Antibody Fv design against bacterial thioredoxin

The binder covered a patch of bacterial thioredoxin running from the tryptophan beside its redox-active cysteines, across an exposed arginine-bearing loop, to a short helix and a neighbouring strand. All structures and outcomes here were computed, so the effects are plausible predictions that no experiment has checked.

Target sequence: MAAQITDATFEASVLKSAIPVLIDFWAPWCGPCRAMGPVIDELAAEYEGKVLIVKMNVDDNPATPSKYGIRAIPTLILFKNGEVVEQVTGAVSKSSIKDMIAQKALG

Starting Fv: VH: QVQLPESGPRLVKPSETLSLTCSVSGESISNVPSYWTWIRQHPGKGLEWIGNIQSTGITNYSPSLKTRLTISIDTSKNQFYLRLNSATAADTAVYYCARDRYIPHGGSYYLPLMDVWGQGTTVTVSS VL: DIVMTQSPLSLPVTPGEPASISCRSSQSSVGLLGNRDADWYLQKPGQSPQLLIYLTSNRASGVPDRFSGSGSGTYFTLKISRVEAEDVGVYYCMQLSLTSATFGQGTKVEIK

Numbering is sequential along each chain. Antibody residues are marked heavy-chain or light-chain, and all others belong to the target. At the start, CDR-H3 lay across target W29, P32, R71 and A72 and made backbone hydrogen bonds with R71, I73 and A91. The light chain reached V58, P62, Y68 and V84 to E86, and light-chain D39 formed a salt bridge with R71. Each step altered the current lead, meaning the best design up to that point, and was compared with it.

Step 1. Light-chain V30L lengthened a CDR-L1 side chain that only grazed target K67. The variant was expected to bind about as well as the starting design, which remained the current lead. The leucine found no lasting contact, although light-chain L98 gained a backbone hydrogen bond with target I70. This position probably lay too near the rim for an extra carbon to matter.

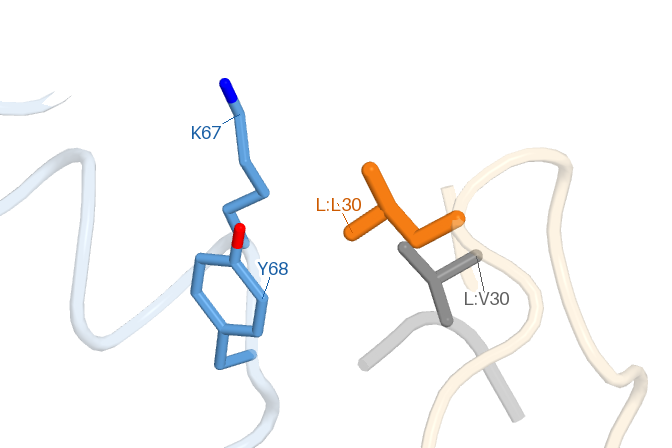
Light-chain V30L is shown near target K67 and Y68, with the old side chain gray, the new one orange and target residues blue. The close-ups each come from a single predicted structure, whose polar contacts are dashed; the text follows the consensus of the predictions, so the two can differ.

Step 2. Light-chain T99F put an aromatic ring in CDR-L3, where threonine had rested against target P62. Predicted binding was essentially unchanged, and the substitution was dropped. The phenylalanine spread over V58, P62 and P65, and light-chain V30 and L98 also gained contacts. A ring suits such nonpolar neighbours, but covering more of them apparently added little.

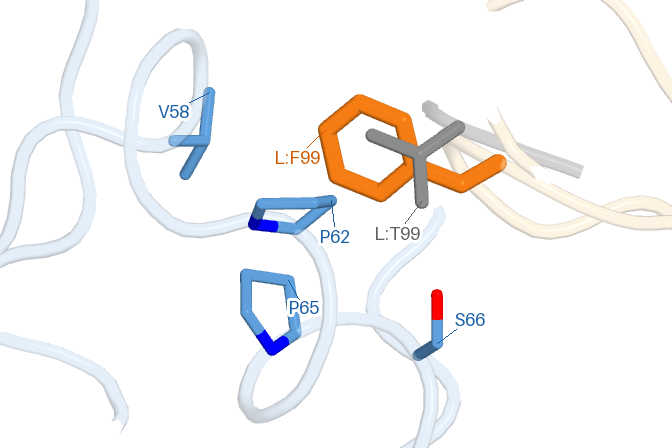
Light-chain T99F is shown with target V58, P62, P65 and S66.

Step 3. Light-chain T99Y replaced the same threonine, beside target P62, with a ring bearing a hydroxyl. The result was expected to be neither a stronger nor a weaker binder, so threonine stayed. The tyrosine touched V58 and P62 and hydrogen-bonded to the backbone of V58 and D59. The site seemed to have room for either ring without needing one.

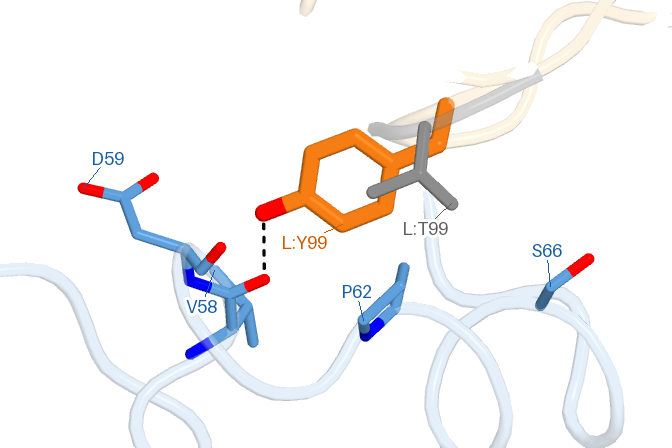
Light-chain T99Y is shown with target V58, D59, P62 and S66.

Step 4. Heavy-chain L111P and light-chain S100H were made together. The CDR-H3 leucine had leaned on target A72, while the CDR-L3 serine had no persistent contact. This pair was expected to be a much weaker binder and was discarded. The variant could not be placed reliably on the target. Proline may have distorted a loop that binds through its backbone, but the histidine's share cannot be separated out.

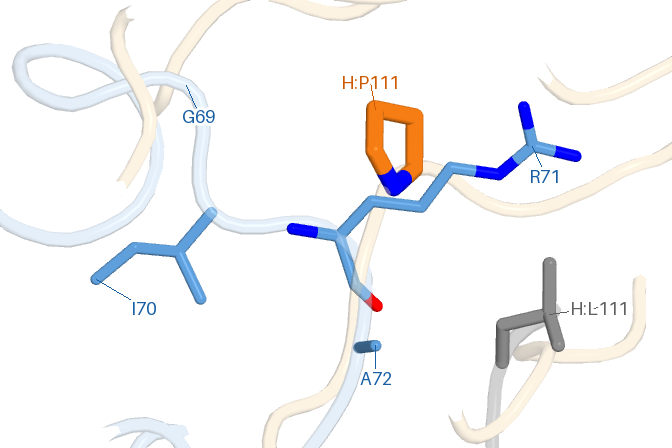
Heavy-chain L111P is shown with target G69, I70, R71 and A72, the variant laid onto the earlier design's pose.

Step 5. Heavy-chain I58R changed a CDR-H2 residue that had just brushed target D59 and D60. A stronger binder was expected, and it became the current lead. The arginine lay along both aspartates, hydrogen-bonded to their backbone and formed a salt bridge with D60. Its length and positive charge probably suited this acidic loop, to which isoleucine could offer no polar bonds.

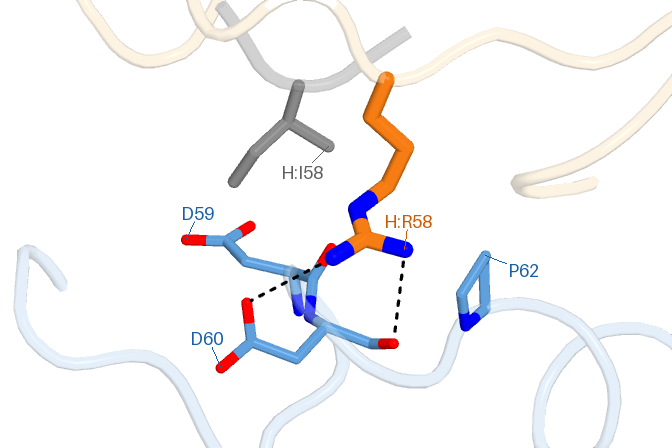
Heavy-chain I58R is shown with target D59, D60 and P62.

Step 6. Heavy-chain L111R exchanged the leucine against target A72 for arginine. The prediction was a much weaker binder, and leucine was retained. The arginine still met A72, but heavy-chain P112 lost both its hydrogen bond and its packing with R71, and light-chain L33 left V84. Light-chain L96 gained a backbone hydrogen bond to R71. A positive charge so near target R71 may have unsettled the loop.

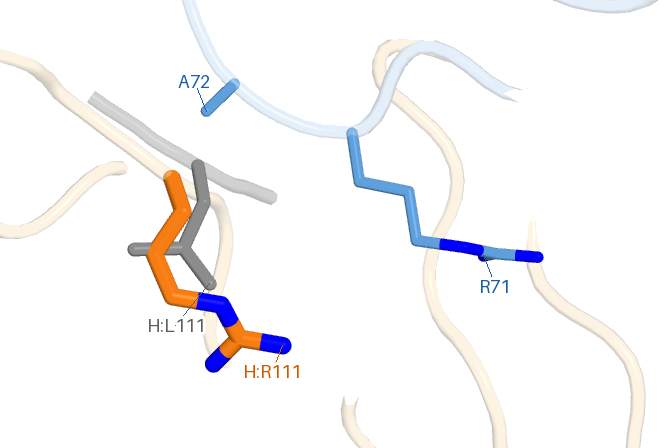
Heavy-chain L111R is shown with target R71 and A72.

Step 7. Light-chain L96T shortened a CDR-L3 side chain lying against target R71. Expected binding stayed level, and the current lead stood. Threonine kept the R71 contact, and light-chain R36 and S97 gained hydrogen bonds with S66, while heavy-chain R58 lost its salt bridge to D60. These shifts may have cancelled, or each may have mattered little.

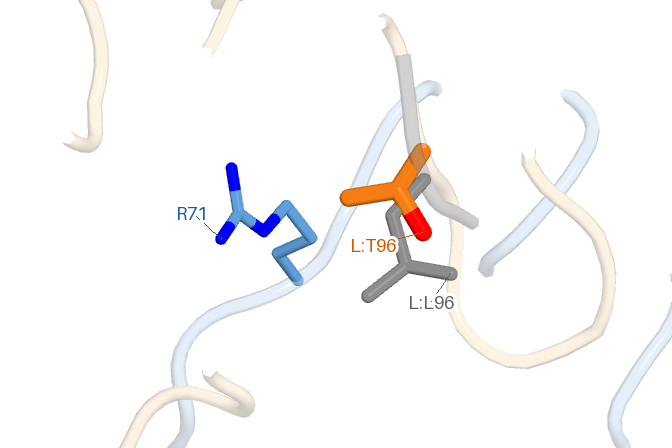
Light-chain L96T is shown with target R71.

Step 8. Heavy-chain Y102R/Y110R replaced two CDR-H3 tyrosines. Both had touched target W29, and heavy-chain Y110 also covered C30 and P32 and shared a backbone hydrogen bond with I73. The variant was expected to be a far weaker binder and went no further. No dependable binding arrangement emerged. Flexible, charged side chains probably fitted this nonpolar patch less well than flat rings, though neither substitution was tested alone.

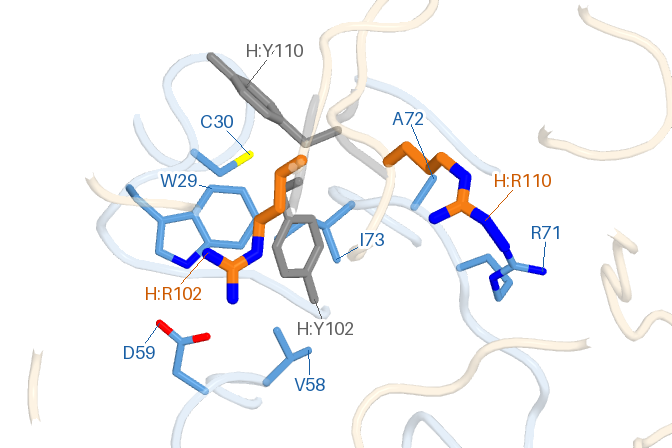
Heavy-chain Y102R/Y110R is shown with target W29, C30, V58, D59, R71, A72 and I73.

Step 9. Heavy-chain G107S added a small side chain in CDR-H3, where glycine had only skimmed target P32. It made no appreciable difference to predicted binding and was not kept. Serine was just as marginal to P32, suggesting that the loop tolerated it but offered it no partner.

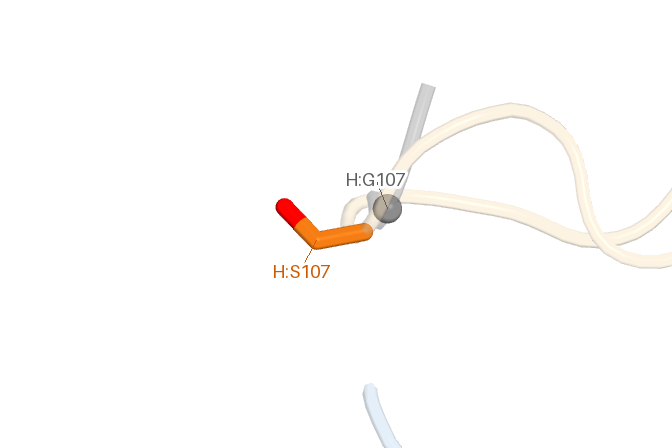
Heavy-chain G107S is shown, with no target residue close enough to be drawn.

Step 10. Light-chain V30Y enlarged the CDR-L1 valine, which in the current lead touched target K67 and Y68. The variant was expected to be a comparable binder, so valine remained. Tyrosine contacted only K67, and light-chain L33 lost touch with E86. As with leucine, extra bulk seemed to find little use at this edge.

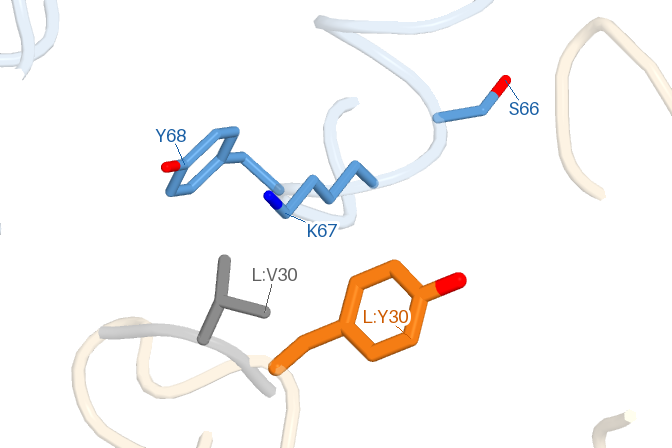
Light-chain V30Y is shown with target S66, K67 and Y68.

Step 11. Heavy-chain P33K replaced a CDR-H1 proline that sat against target W29. The variant was expected to be a much stronger binder and took over as the current lead, with heavy-chain I58R still in place. Lysine touched the same tryptophan and nothing new, so the contacts do not explain the gain. Its long, charged side chain may have suited the indole ring, or removing proline may have relaxed the loop.

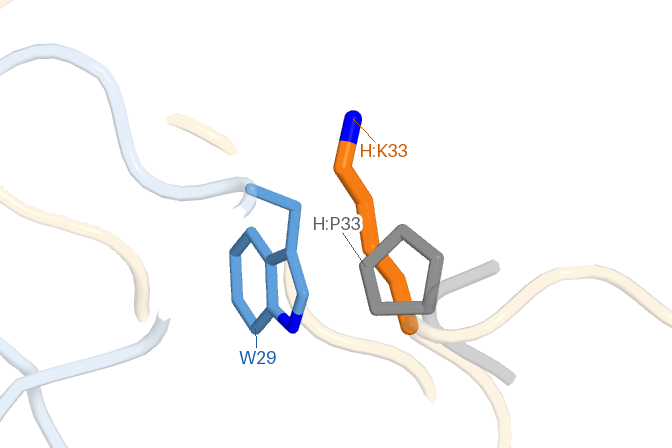
Heavy-chain P33K is shown with target W29.

Step 12. Light-chain G31S altered a CDR-L1 glycine whose backbone hydrogen-bonded with that of target V84. This time a weaker binder was expected, and glycine was kept. The hydrogen bond disappeared, leaving serine only faintly in touch with Y68 and V84. Glycine probably allowed a close approach or backbone shape that serine hindered.

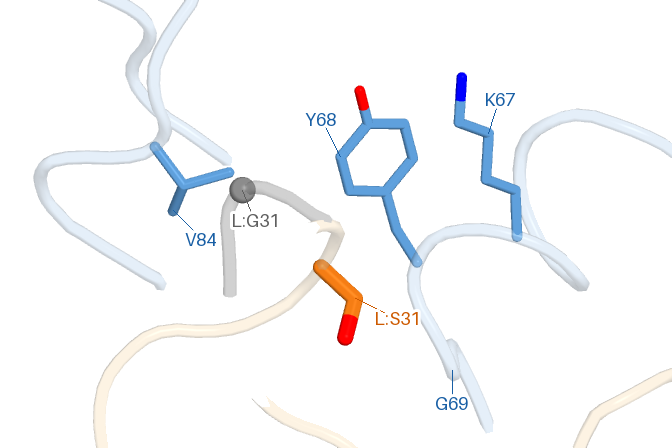
Light-chain G31S is shown with target K67, Y68, G69 and V84.

Step 13. Light-chain S97I placed a branched hydrocarbon in CDR-L3, where serine had touched target S66. It was expected to make a much weaker binder and was rejected. Isoleucine reached G69 as well as S66, while light-chain L98 traded its P62 contact and S66 hydrogen bond for interactions with I70. Heavy-chain Y102 lost I73, and heavy-chain L111 met R71. A nonpolar side chain branching close to the backbone may have displaced the loop from the helix.

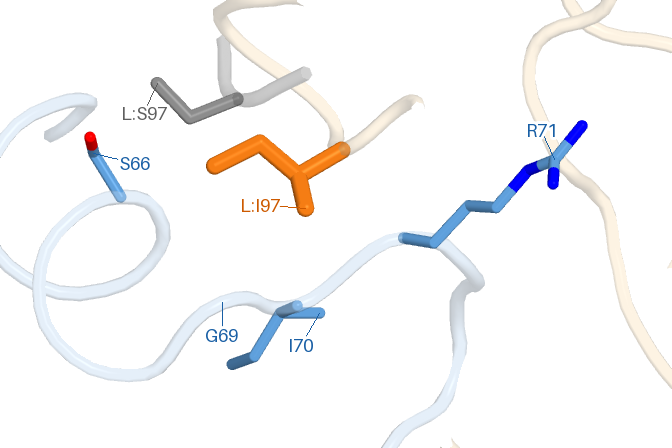
Light-chain S97I is shown with target S66, G69, I70 and R71.

Step 14. Heavy-chain Y109F was combined with light-chain S97I. The CDR-H3 tyrosine had covered target A72, T89 and G90, and the serine had touched S66. Together they were expected to give a far weaker binder, and the current lead was unchanged. Phenylalanine preserved the tyrosine's contacts, while light-chain L98 shifted toward I70 as before. Since the isoleucine alone had caused a large predicted loss, it was the likely cause here.

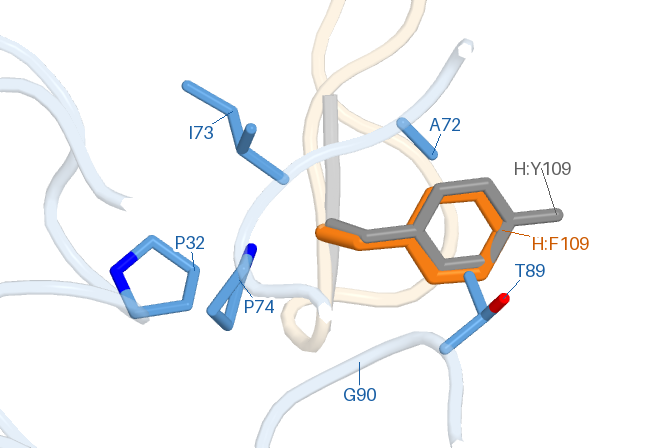
Heavy-chain Y109F is shown with target P32, A72, I73, P74, T89 and G90.

Step 15. Light-chain L32T put a smaller, polar residue in CDR-L1, where leucine had rested on target Y68. Binding was predicted to be much the same, and the substitution was set aside. Threonine held no regular contact, while heavy-chain L111 gained one with R71. The leucine's contact with Y68 therefore appeared dispensable.

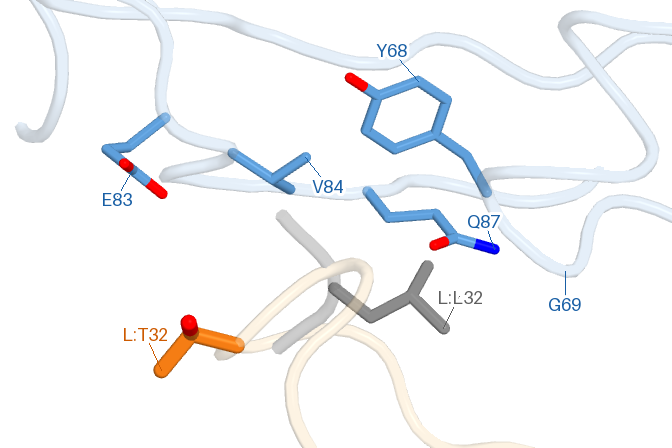
Light-chain L32T is shown with target Y68, G69, E83, V84 and Q87.

Step 16. Heavy-chain Y109F/P112L changed the tyrosine over target A72, T89 and G90 and the proline that touched R71 and hydrogen-bonded to it through its backbone. The pair was expected to be a stronger binder and became the current lead. Phenylalanine kept the ring's contacts. Leucine kept the proline's and added a backbone-to-backbone hydrogen bond with R71, which heavy-chain L111 now touched too. Unlike proline, leucine has an amide hydrogen to donate, a plausible source of the gain, but neither substitution was isolated.

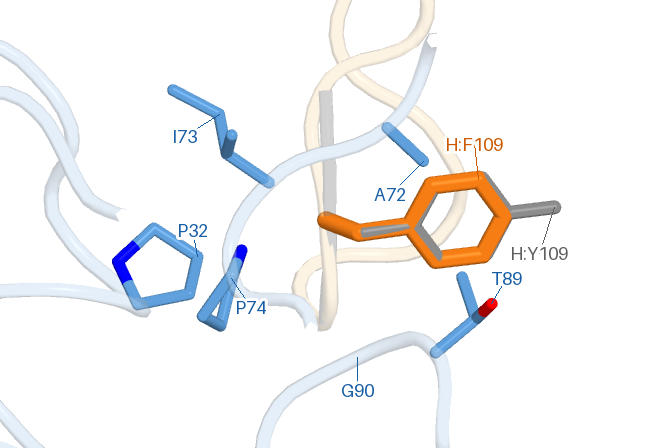
Heavy-chain Y109F is shown with target P32, A72, I73, P74, T89 and G90.

Step 17. Light-chain S97H introduced an imidazole ring in place of the serine beside target S66. The variant was expected to be an equivalent binder, so serine stayed. Histidine touched S66 without other contacts changing. Its acceptance suggests that isoleucine's drawback was branching or lack of polarity, rather than size alone.

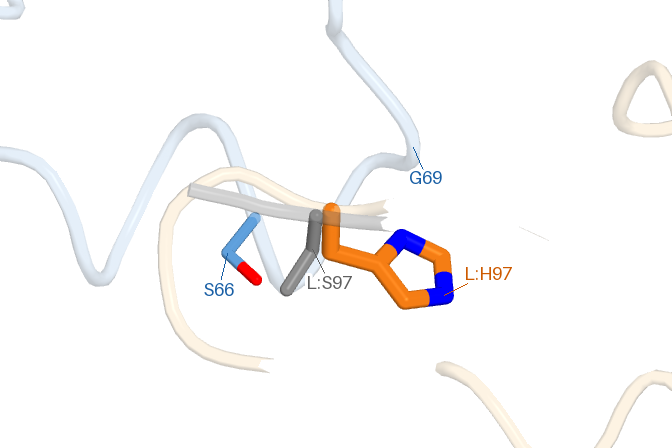
Light-chain S97H is shown with target S66 and G69.

The best design was that of step 16, carrying heavy-chain P33K/I58R/Y109F/P112L with the original light chain. It was expected to be a much stronger binder than the start, and its modelled interface was well defined.

Final Fv: VH: QVQLPESGPRLVKPSETLSLTCSVSGESISNVKSYWTWIRQHPGKGLEWIGNIQSTGRTNYSPSLKTRLTISIDTSKNQFYLRLNSATAADTAVYYCARDRYIPHGGSFYLLLMDVWGQGTTVTVSS VL: DIVMTQSPLSLPVTPGEPASISCRSSQSSVGLLGNRDADWYLQKPGQSPQLLIYLTSNRASGVPDRFSGSGSGTYFTLKISRVEAEDVGVYYCMQLSLTSATFGQGTKVEIK

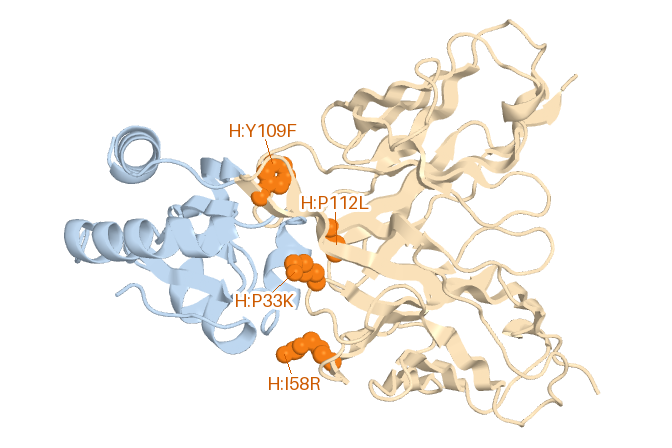
The final complex is shown with the target pale blue, the binder pale orange and the side chains that differ from the start as orange spheres.

The predictions favored a binder that covers target W29 and pairs with the backbone from R71 to I73. Around W29, they favored lysine over proline at heavy-chain 33 and the retention of tyrosines at heavy-chain 102 and 110. Along the arginine loop, they favored leucine at heavy-chain 111 and, as a pair, phenylalanine at heavy-chain 109 and leucine at 112. Light-chain D39 still supplied the countercharge to R71, and heavy-chain S108 the backbone bond to A91, though neither was varied. Near target D60, arginine was preferred at heavy-chain 58. It ended with a backbone hydrogen bond and packing but no salt bridge, so reach and hydrogen bonding may matter as much as charge.

On the light chain, the predictions favored glycine at 31 and serine or histidine at 97, while the substitutions tried at 30, 32, 96 and 99 changed little. They argued against serine at light-chain 31, isoleucine at light-chain 97, arginine at heavy-chain 111, arginines replacing both tyrosines over W29, and heavy-chain L111P combined with light-chain S100H. Extra contacts alone were a poor guide to predicted binding on this surface.